# Lecture Notes: A Nanobody Against a Neisseria Nuclease

The target is a nuclease from Neisseria.

Target sequence: MLTRSAALTALLALTACIDPANHTPQAGWETQQSRPVAHSVYQAAVVGVSDGDTIRVTDLHGQKHKIRMAYIDAPELQQTHGEASRKALAALLEGQSVEVAVFERDRYRREVAQVKLNGRDVNLIQLENGHAWHYVSIARKKQRKADYQAYGSAESSARSERRGLWHAKKPQAPWEFRHEQRQNAQ

Starting nanobody, numbered sequentially from its first residue: QVQLAESGGGLVQAGGSLRLSCAASGRTIDKENYGWFRQAPGKERDFVAGINVGGWPFYYADSVKGRFTITRDNYKNTLYLQMDSLKPEDTAVYYCKGNFRGESDLLFIGVWGQGTLVTVSS

Predicted starting complex, target first:
């Protein structure tokens, strides 16, 4: 029974909760990309970073969300540069208030989203600093043209300057790594 | 060069109070988001409380809501964490953190303080 509650009532809630995303993506998410829909946009605290393209957030209502950063693909944690990519994102986002602009939910109930810190697109920053690949197979079909070009340019700049994962001579793409993992598991 | 220095930790009995301070130098404290984190022995570092550039708290961990209060004093360039009704589970090294960036560098660099130990005895 403390007076601390009065100081917290000044928080502004600009939250639109995403619910009830009940459908499984059986048709694949390509089918859903054709809808130019109003995005759910909300403010949230970043409470953890799972890997270089996945974060955990708490919105202003206390609800927890798992965010998959849209149109980028970071090295897997077991892959070369995977932990470095996670650490770079954590250094940037852990303990920050971010804007989450949700495009859709994936089959794992993650919100596929653009994440902004103080107006800056962090998905783009991960590319520019060499901590993720531009996920062109999906982005070519679904990403806004201007963003597609900006993300491609950011990745190209990181490659030419040998930033982050591009310091390696022949870095392995995460989708190639995942393919190897499936073959080894049969 | 931004530096953060925590103080105010110590030994306190359960039910007691402490106020932690985080003095910033090199930049004014009102230009960035700031946060308090803690790390108990053998555990991962936890986000405890956050305050935005406008001076409003935007996060408290469930375990500290109603007991802890984050504030900022722009004239003293200092971030505070008031900790009331302390429990042994609050025993940890407490860190403050701010994010900063250079004009030509797209990397955000988290600046951490050195940490201050809080021990809550039963």

Structures and binding effects alike are computed here, not measured, and any of them could be mistaken.

## 1. Y59W + L106I

The first round made two edits to the starting binder, the first incumbent. Tyr59, in CDR2, lay against the target's strand residues Ala45, Val47 and Thr58. Leu106, in CDR3, rested on the target's Glu128, in a helix.

Introduced into this binder, Y59W + L106I was predicted to be a large setback for binding, and the incumbent stayed. The model could not settle on a position for the changed binder, so there were no new contacts to read. Trp is bulkier than Tyr and may have been too large for its site, but the round cannot say which edit did the harm.

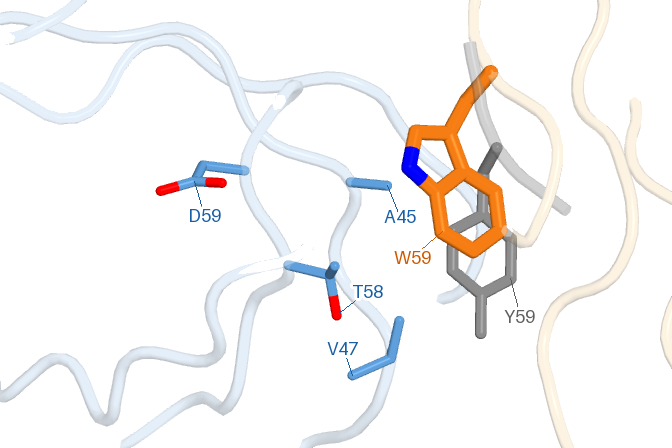
Close-up of Y59W near the target's Ala45, Val47, Thr58 and Asp59, with the old side chain in gray, the new one in orange and the target's residues in blue. Only one of the repeated predictions is pictured each time, with dashes for its possible hydrogen bonds; only those that persist from model to model count as bonds in the text.

## 2. F58T + L106G

Phe58, also in CDR2, covered the target's Ala45, Gln96 and Ser97 with its aromatic ring. Leu106 was edited again, this time to Gly, which has no side chain.

Binding of the binder after F58T + L106G was predicted to be far worse than that of the incumbent, so neither edit was kept. Again the modelled complex was too uncertain to give trustworthy contacts. Both edits removed hydrophobic bulk, a plausible shared cause, though their effects cannot be separated.

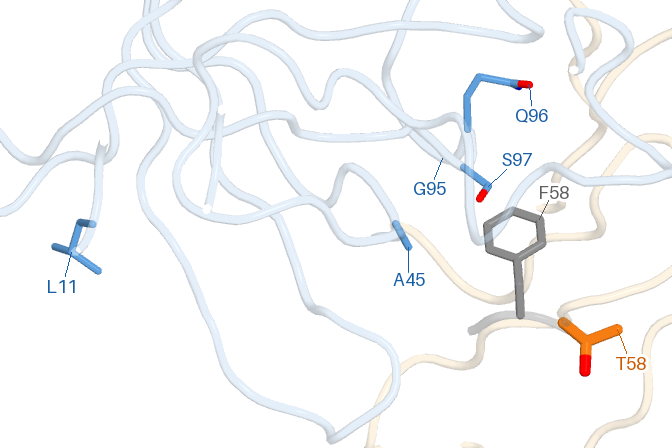
Close-up of F58T, with the target's Leu11, Ala45, Gly95, Gln96 and Ser97.

## 3. Y59I

This round changed Tyr59 alone. The incumbent's Tyr was still set against the target's Ala45, Val47 and Thr58, and Ile offered a hydrophobic side chain without a ring or a hydroxyl.

When introduced into this binder, Y59I was predicted to impair binding to the target severely, and it was dropped. No reliable placement emerged for the variant. With only one edit, the loss can be assigned to this position: Ile is greasy enough for the site, so what was missed was probably the larger, aromatic side chain of Tyr.

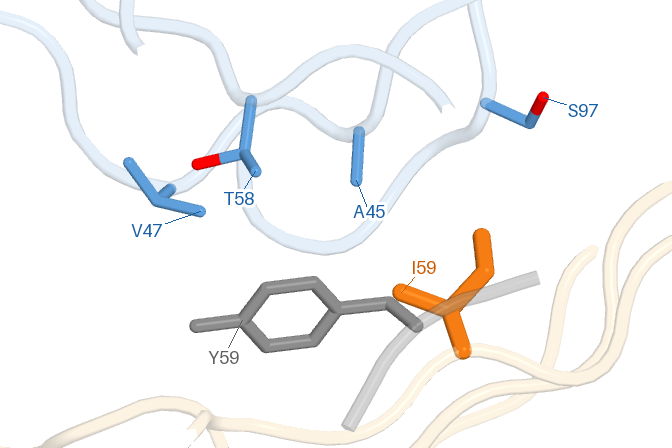
Close-up of Y59I laid onto the earlier design's pose, with the target's Ala45, Val47, Thr58 and Ser97.

## 4. F58Q + F108A

Two Phe residues were edited together. Phe58 covered the target's Ala45, Gln96 and Ser97, while Phe108, in CDR3, sat on Leu92 in a target helix. Gln is polar and flexible; Ala keeps only a methyl group.

Introduced into this binder, F58Q + F108A was predicted to be a large setback for binding. The incumbent was retained. The computed complex lost its definition, leaving no contacts to compare. Losing two aromatic surfaces at once is a likely reason, but the share of each is unknown.

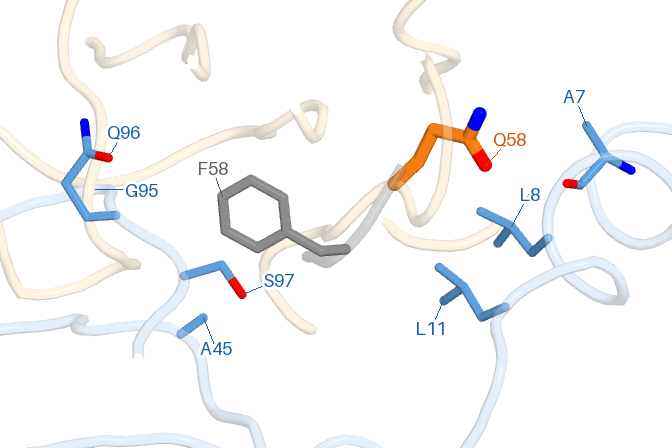
Close-up of F58Q laid onto the earlier design's pose, with the target's Ala7, Leu8, Leu11, Ala45, Gly95, Gln96 and Ser97.

## 5. F58S + Y59N

Here the two neighboring CDR2 aromatics changed together. Phe58 touched the target's Ala45, Gln96 and Ser97; Tyr59 touched Ala45, Val47 and Thr58. Both replacements were small and polar.

Binding of the binder after F58S + Y59N was predicted to be far worse than that of the incumbent, which remained in place. The model gave no dependable pose. Small polar groups probably could not replace the contact area of two rings, although the pair does not show how much each one mattered.

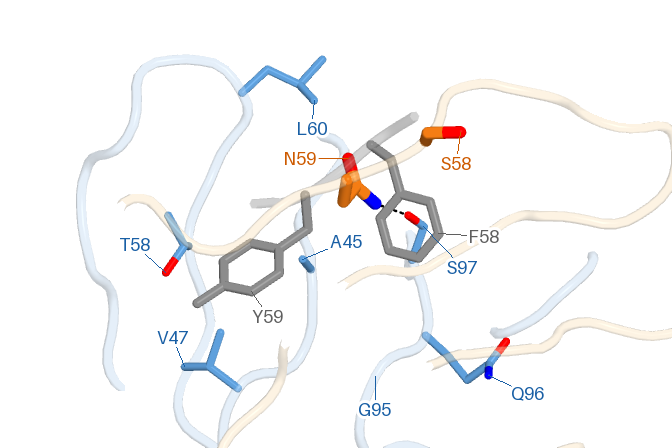
Close-up of Y59N and F58S, with the target's Ala45, Val47, Thr58, Leu60, Gly95, Gln96 and Ser97.

## 6. L107T + G110A

Both edits fell in CDR3, at places with little contact. Leu107 only grazed the target's Asn129, and Gly110 came just within reach of Ala91.

When introduced into this binder, L107T + G110A was predicted to improve binding to the target, and both edits were carried forward in a new incumbent. Thr107 had no lasting contact with the target, while Ala110 now rested on the target's Ala91. The added methyl group at 110 may have helped by filling space beside another small hydrophobic residue, but L107T was never tested apart from it.

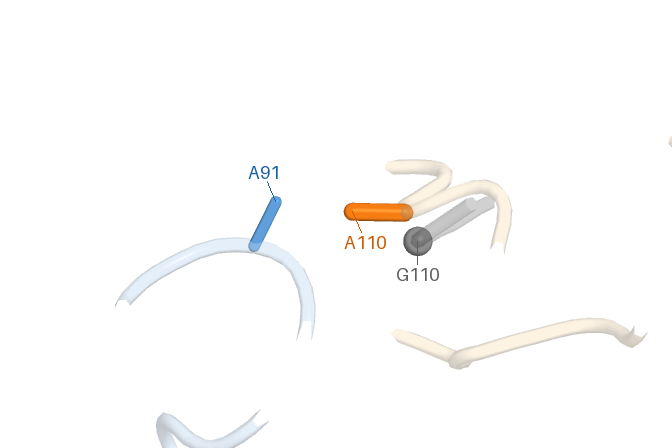
Close-up of G110A beside the target's Ala91.

## 7. V53L + D105L

Val53, in CDR2, had no steady contact with the target. Asp105, in CDR3, lay along the target's Arg120 and also hydrogen-bonded to it through its own backbone.

Introduced into this binder, V53L + D105L was predicted to be a neutral change for binding, and the incumbent was kept. Leu53 came only marginally close to the target's Asn118. Leu105 kept the backbone hydrogen bond to Arg120 but lost the side-chain contact, along with the negative charge. The surviving bond may have softened that loss.

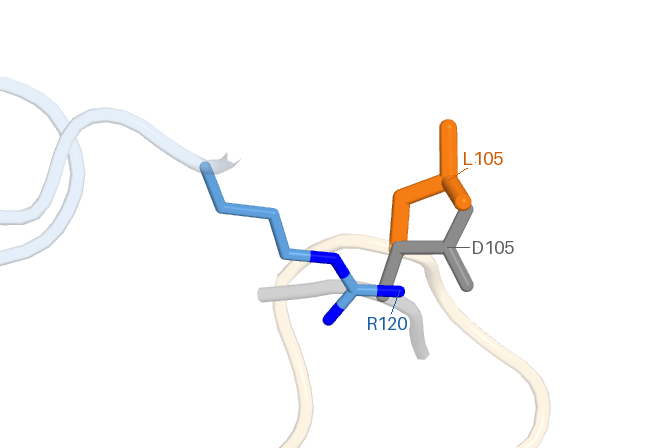
Close-up of D105L beside the target's Arg120.

## 8. F58L + N99S

In the incumbent, Phe58 covered the target's Ala45, Gly95, Gln96 and Ser97. Asn99, in CDR3, used its side chain to hydrogen-bond to the backbone of the target's Ala91 and Leu92, and it also lay against Gln96. Leu keeps position 58 hydrophobic, and Ser keeps position 99 polar but shorter.

Binding of the binder after F58L + N99S was predicted to be far worse than that of the incumbent, so both edits were discarded. The binder's placement became too doubtful to interpret. Ser may have been too short to hold Asn's hydrogen bonds, and Leu lacks a ring; the round does not separate the two.

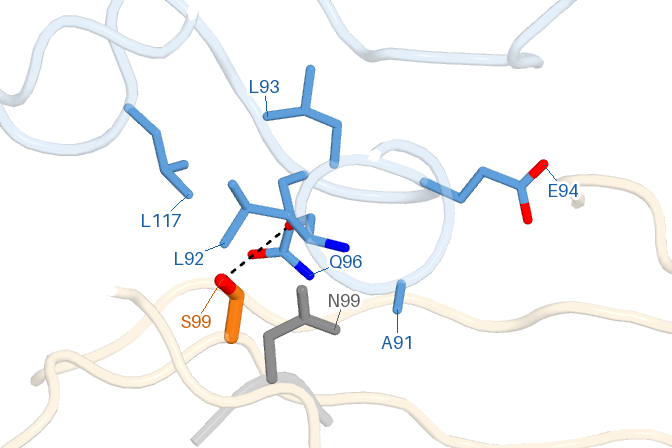
Close-up of N99S, with the target's Ala91, Leu92, Leu93, Glu94, Gln96 and Leu117.

## 9. R101W + F108Y

Arg101, in CDR3, sat close to the target's Arg120, positive charge facing positive charge. Phe108 lay against the target's Leu92 and Leu117.

When introduced into this binder, R101W + F108Y was predicted to improve binding to the target, and the pair defined a new incumbent. Trp101 now covered the target's Leu92, Arg120 and Ile125. Tyr108 touched Ala91 and Leu92, and its side chain hydrogen-bonded to the backbone of Ala88. The hydrogen bond from Asp105's backbone to Arg120 disappeared. Relief of the charge repulsion probably contributed, though the gain belongs to the pair.

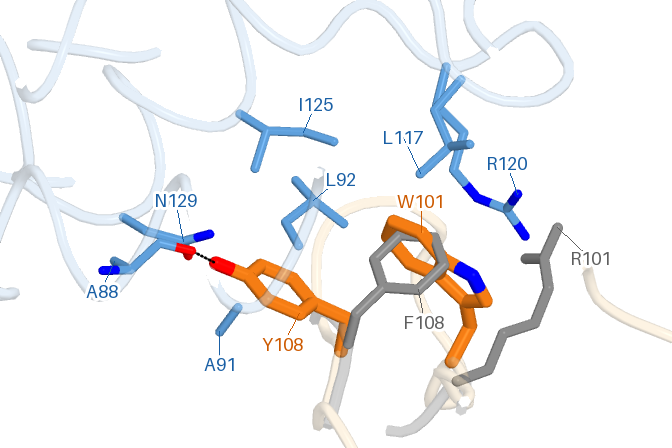
Close-up of F108Y and R101W, with the target's Ala88, Ala91, Leu92, Leu117, Arg120, Ile125 and Asn129.

## 10. L106N

Leu106 was now edited alone. Its side chain still rested on the target's Glu128. Asn is similar in size but polar.

Introduced into this binder, L106N was predicted to be a setback for binding, and the incumbent stood. Asn106 held no steady contact with the target. The likely cost was the loss of hydrophobic contact, here traceable to a single edit.

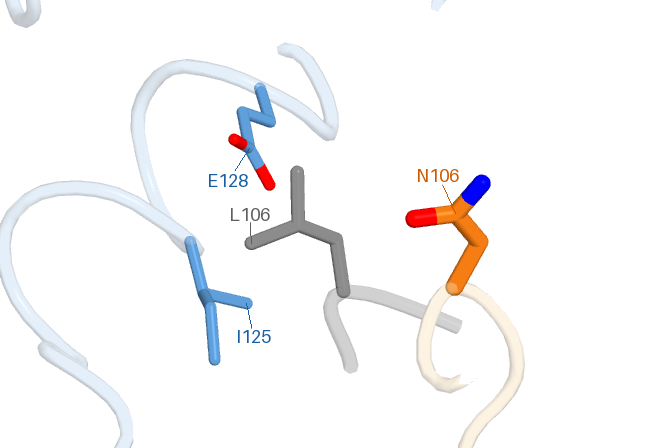
Close-up of L106N, with the target's Ile125 and Glu128.

## 11. Y59F + N99P

Tyr59 kept its place against the target's Ala45, Val47 and Thr58, and Phe would remove only its hydroxyl. Asn99 hydrogen-bonded through its side chain to the backbone of Leu92; Pro has no side-chain group able to do so.

Binding of the binder after Y59F + N99P was predicted to be far worse than that of the incumbent, and neither edit was adopted. The model lost any clear view of the complex. The missing hydrogen bond at 99 is one plausible cause, but a contribution from Y59F cannot be excluded.

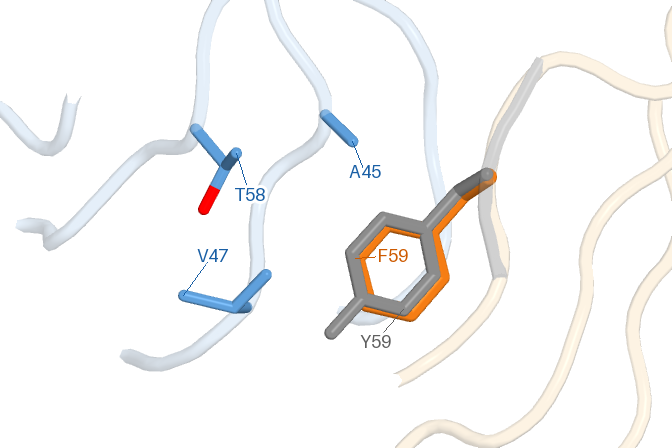
Close-up of Y59F laid onto the earlier design's pose, with the target's Ala45, Val47 and Thr58.

## 12. N52S

Asn52, in CDR2, had no steady contact with the target. Ser is another polar residue, only smaller.

When introduced into this binder, N52S was predicted to have no real effect on binding to the target, and the incumbent was kept. Ser52 made no steady contact either, which fits a mild swap away from the interface.

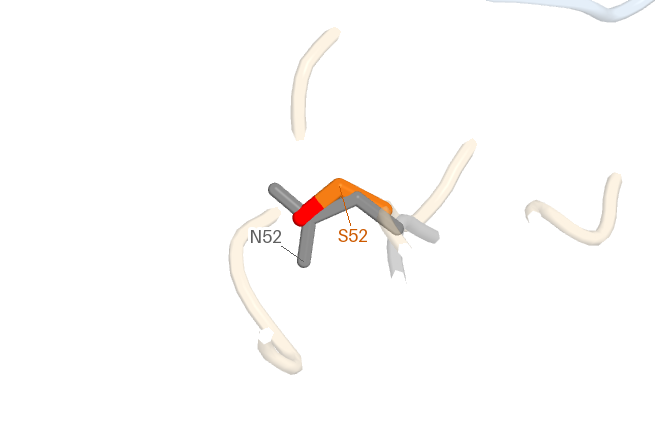
Close-up of N52S, where no target residue is close enough to be drawn.

## 13. N99W

Position 99 was edited alone. Asn99 held its side-chain hydrogen bond to the backbone of the target's Leu92. Trp is far larger and aromatic, yet can still form a hydrogen bond.

Introduced into this binder, N99W was predicted to be an improvement for binding, and it became part of a new incumbent. Trp99 hydrogen-bonded to the backbone of Ala91 and Leu92 and spread over Leu92, Gly95 and Gln96. Nearby, the binder's Lys97 gained a hydrogen bond to the backbone of Ala90. Trp probably helped by adding broad contact while keeping the polar link.

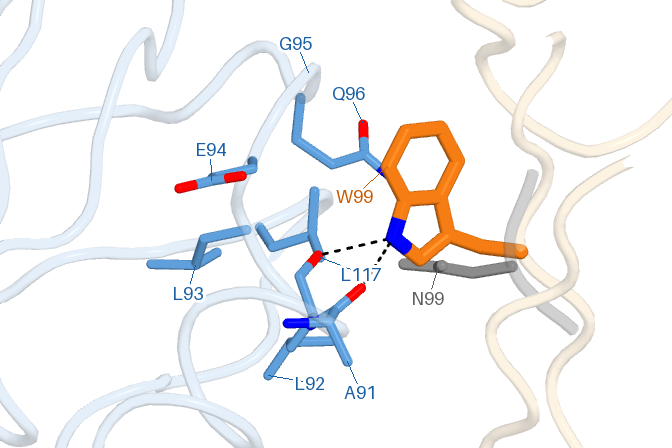
Close-up of N99W, with the target's Ala91, Leu92, Leu93, Glu94, Gly95, Gln96 and Leu117.

## 14. N52S

The same CDR2 edit was now made in the binder carrying Trp99. Asn52 still had no steady contact with the target.

Binding of the binder after N52S was predicted to be far worse than that of the incumbent, so Asn52 stayed. Ser52 also touched nothing steadily. Elsewhere, Trp101 lost Leu92, Asp105 exchanged its side-chain contact with Arg120 for a backbone hydrogen bond, and Tyr108 gave up its bond to Ala88 while gaining contact with Leu117 and a hydrogen bond to Asn118. These mixed shifts do not explain so large a drop.

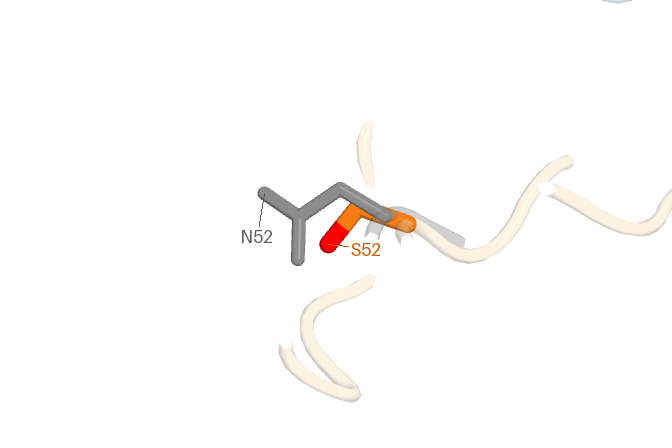
Close-up of N52S in the binder carrying Trp99, where no target residue is close enough to be drawn.

## 15. V53L + W99N

Val53 had no steady contact with the target. Trp99 hydrogen-bonded to the backbone of Ala91 and Leu92 and covered Leu92, Gly95 and Gln96. W99N put back the earlier Asn.

When introduced into this binder, V53L + W99N was predicted to impair binding to the target, and the incumbent was retained. Leu53 now lay against the target's Asn118, but Asn99 kept only Leu92, and Lys97 lost its bond to Ala90. New hydrogen bonds from Asn33 to the backbone of Ser97, and from Leu106's backbone to Asn129, did not make up the difference. The smaller contact area of Asn99 is the likeliest reason, in line with the gain when Trp was introduced.

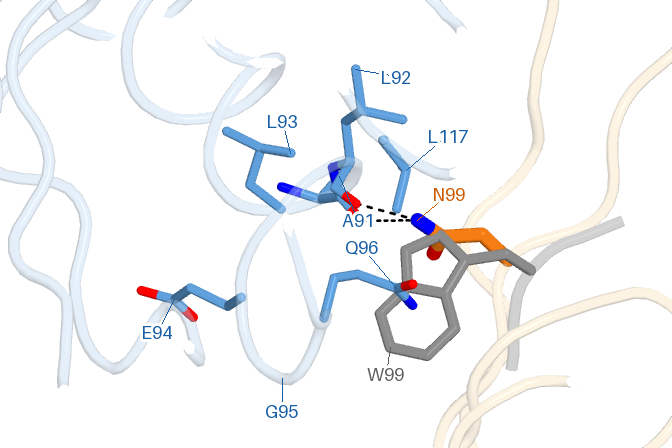
Close-up of W99N, with the target's Ala91, Leu92, Leu93, Glu94, Gly95, Gln96 and Leu117.

## The best design and its lessons

The overall best was the incumbent from round 13, which carries L107T, G110A, R101W, F108Y and N99W. Its binding was predicted to be far better than that of the starting binder.

Best design: QVQLAESGGGLVQAGGSLRLSCAASGRTIDKENYGWFRQAPGKERDFVAGINVGGWPFYYADSVKGRFTITRDNYKNTLYLQMDSLKPEDTAVYYCKGWFWGESDLTYIAVWGQGTLVTVSS

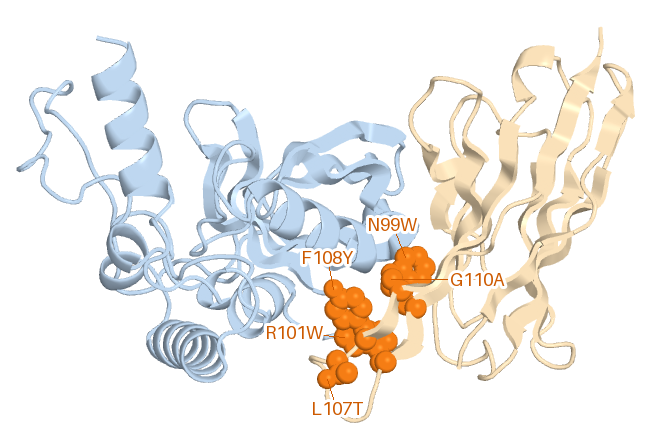
The whole final complex, with the target in pale blue, the binder in pale orange and the side chains that differ from the start as orange spheres.

The predictions favor a binder that sets aromatic side chains against this target's strands and the neighboring helix. At 59, Tyr is the choice to keep: Ile failed alone, and Trp, Asn and Phe failed in pairs. Phe58 also looks important, since Thr, Gln, Ser and Leu all accompanied large losses, but it was never edited alone.

In CDR3, position 99 wants a large side chain that can also hydrogen-bond to the target's backbone near Leu92. Trp was favored over Asn, while Ser and Pro fared badly in company. Position 106 wants hydrophobic Leu against Glu128; Asn was worse alone, and Ile and Gly appeared only in failed pairs. Trp101 and Tyr108 were favored together, as were Thr107 and Ala110, so credit within each pair remains open.

Near the target's Arg120, positive charge is best avoided. Asp105 forms a salt bridge with Arg120 in the best model, though replacing it with Leu alongside V53L cost nothing noticeable in an earlier binder. Finally, a residue without contacts is not always free to change: N52S was neutral in one binder and strongly unfavorable in another, so such edits deserve retesting whenever the incumbent changes.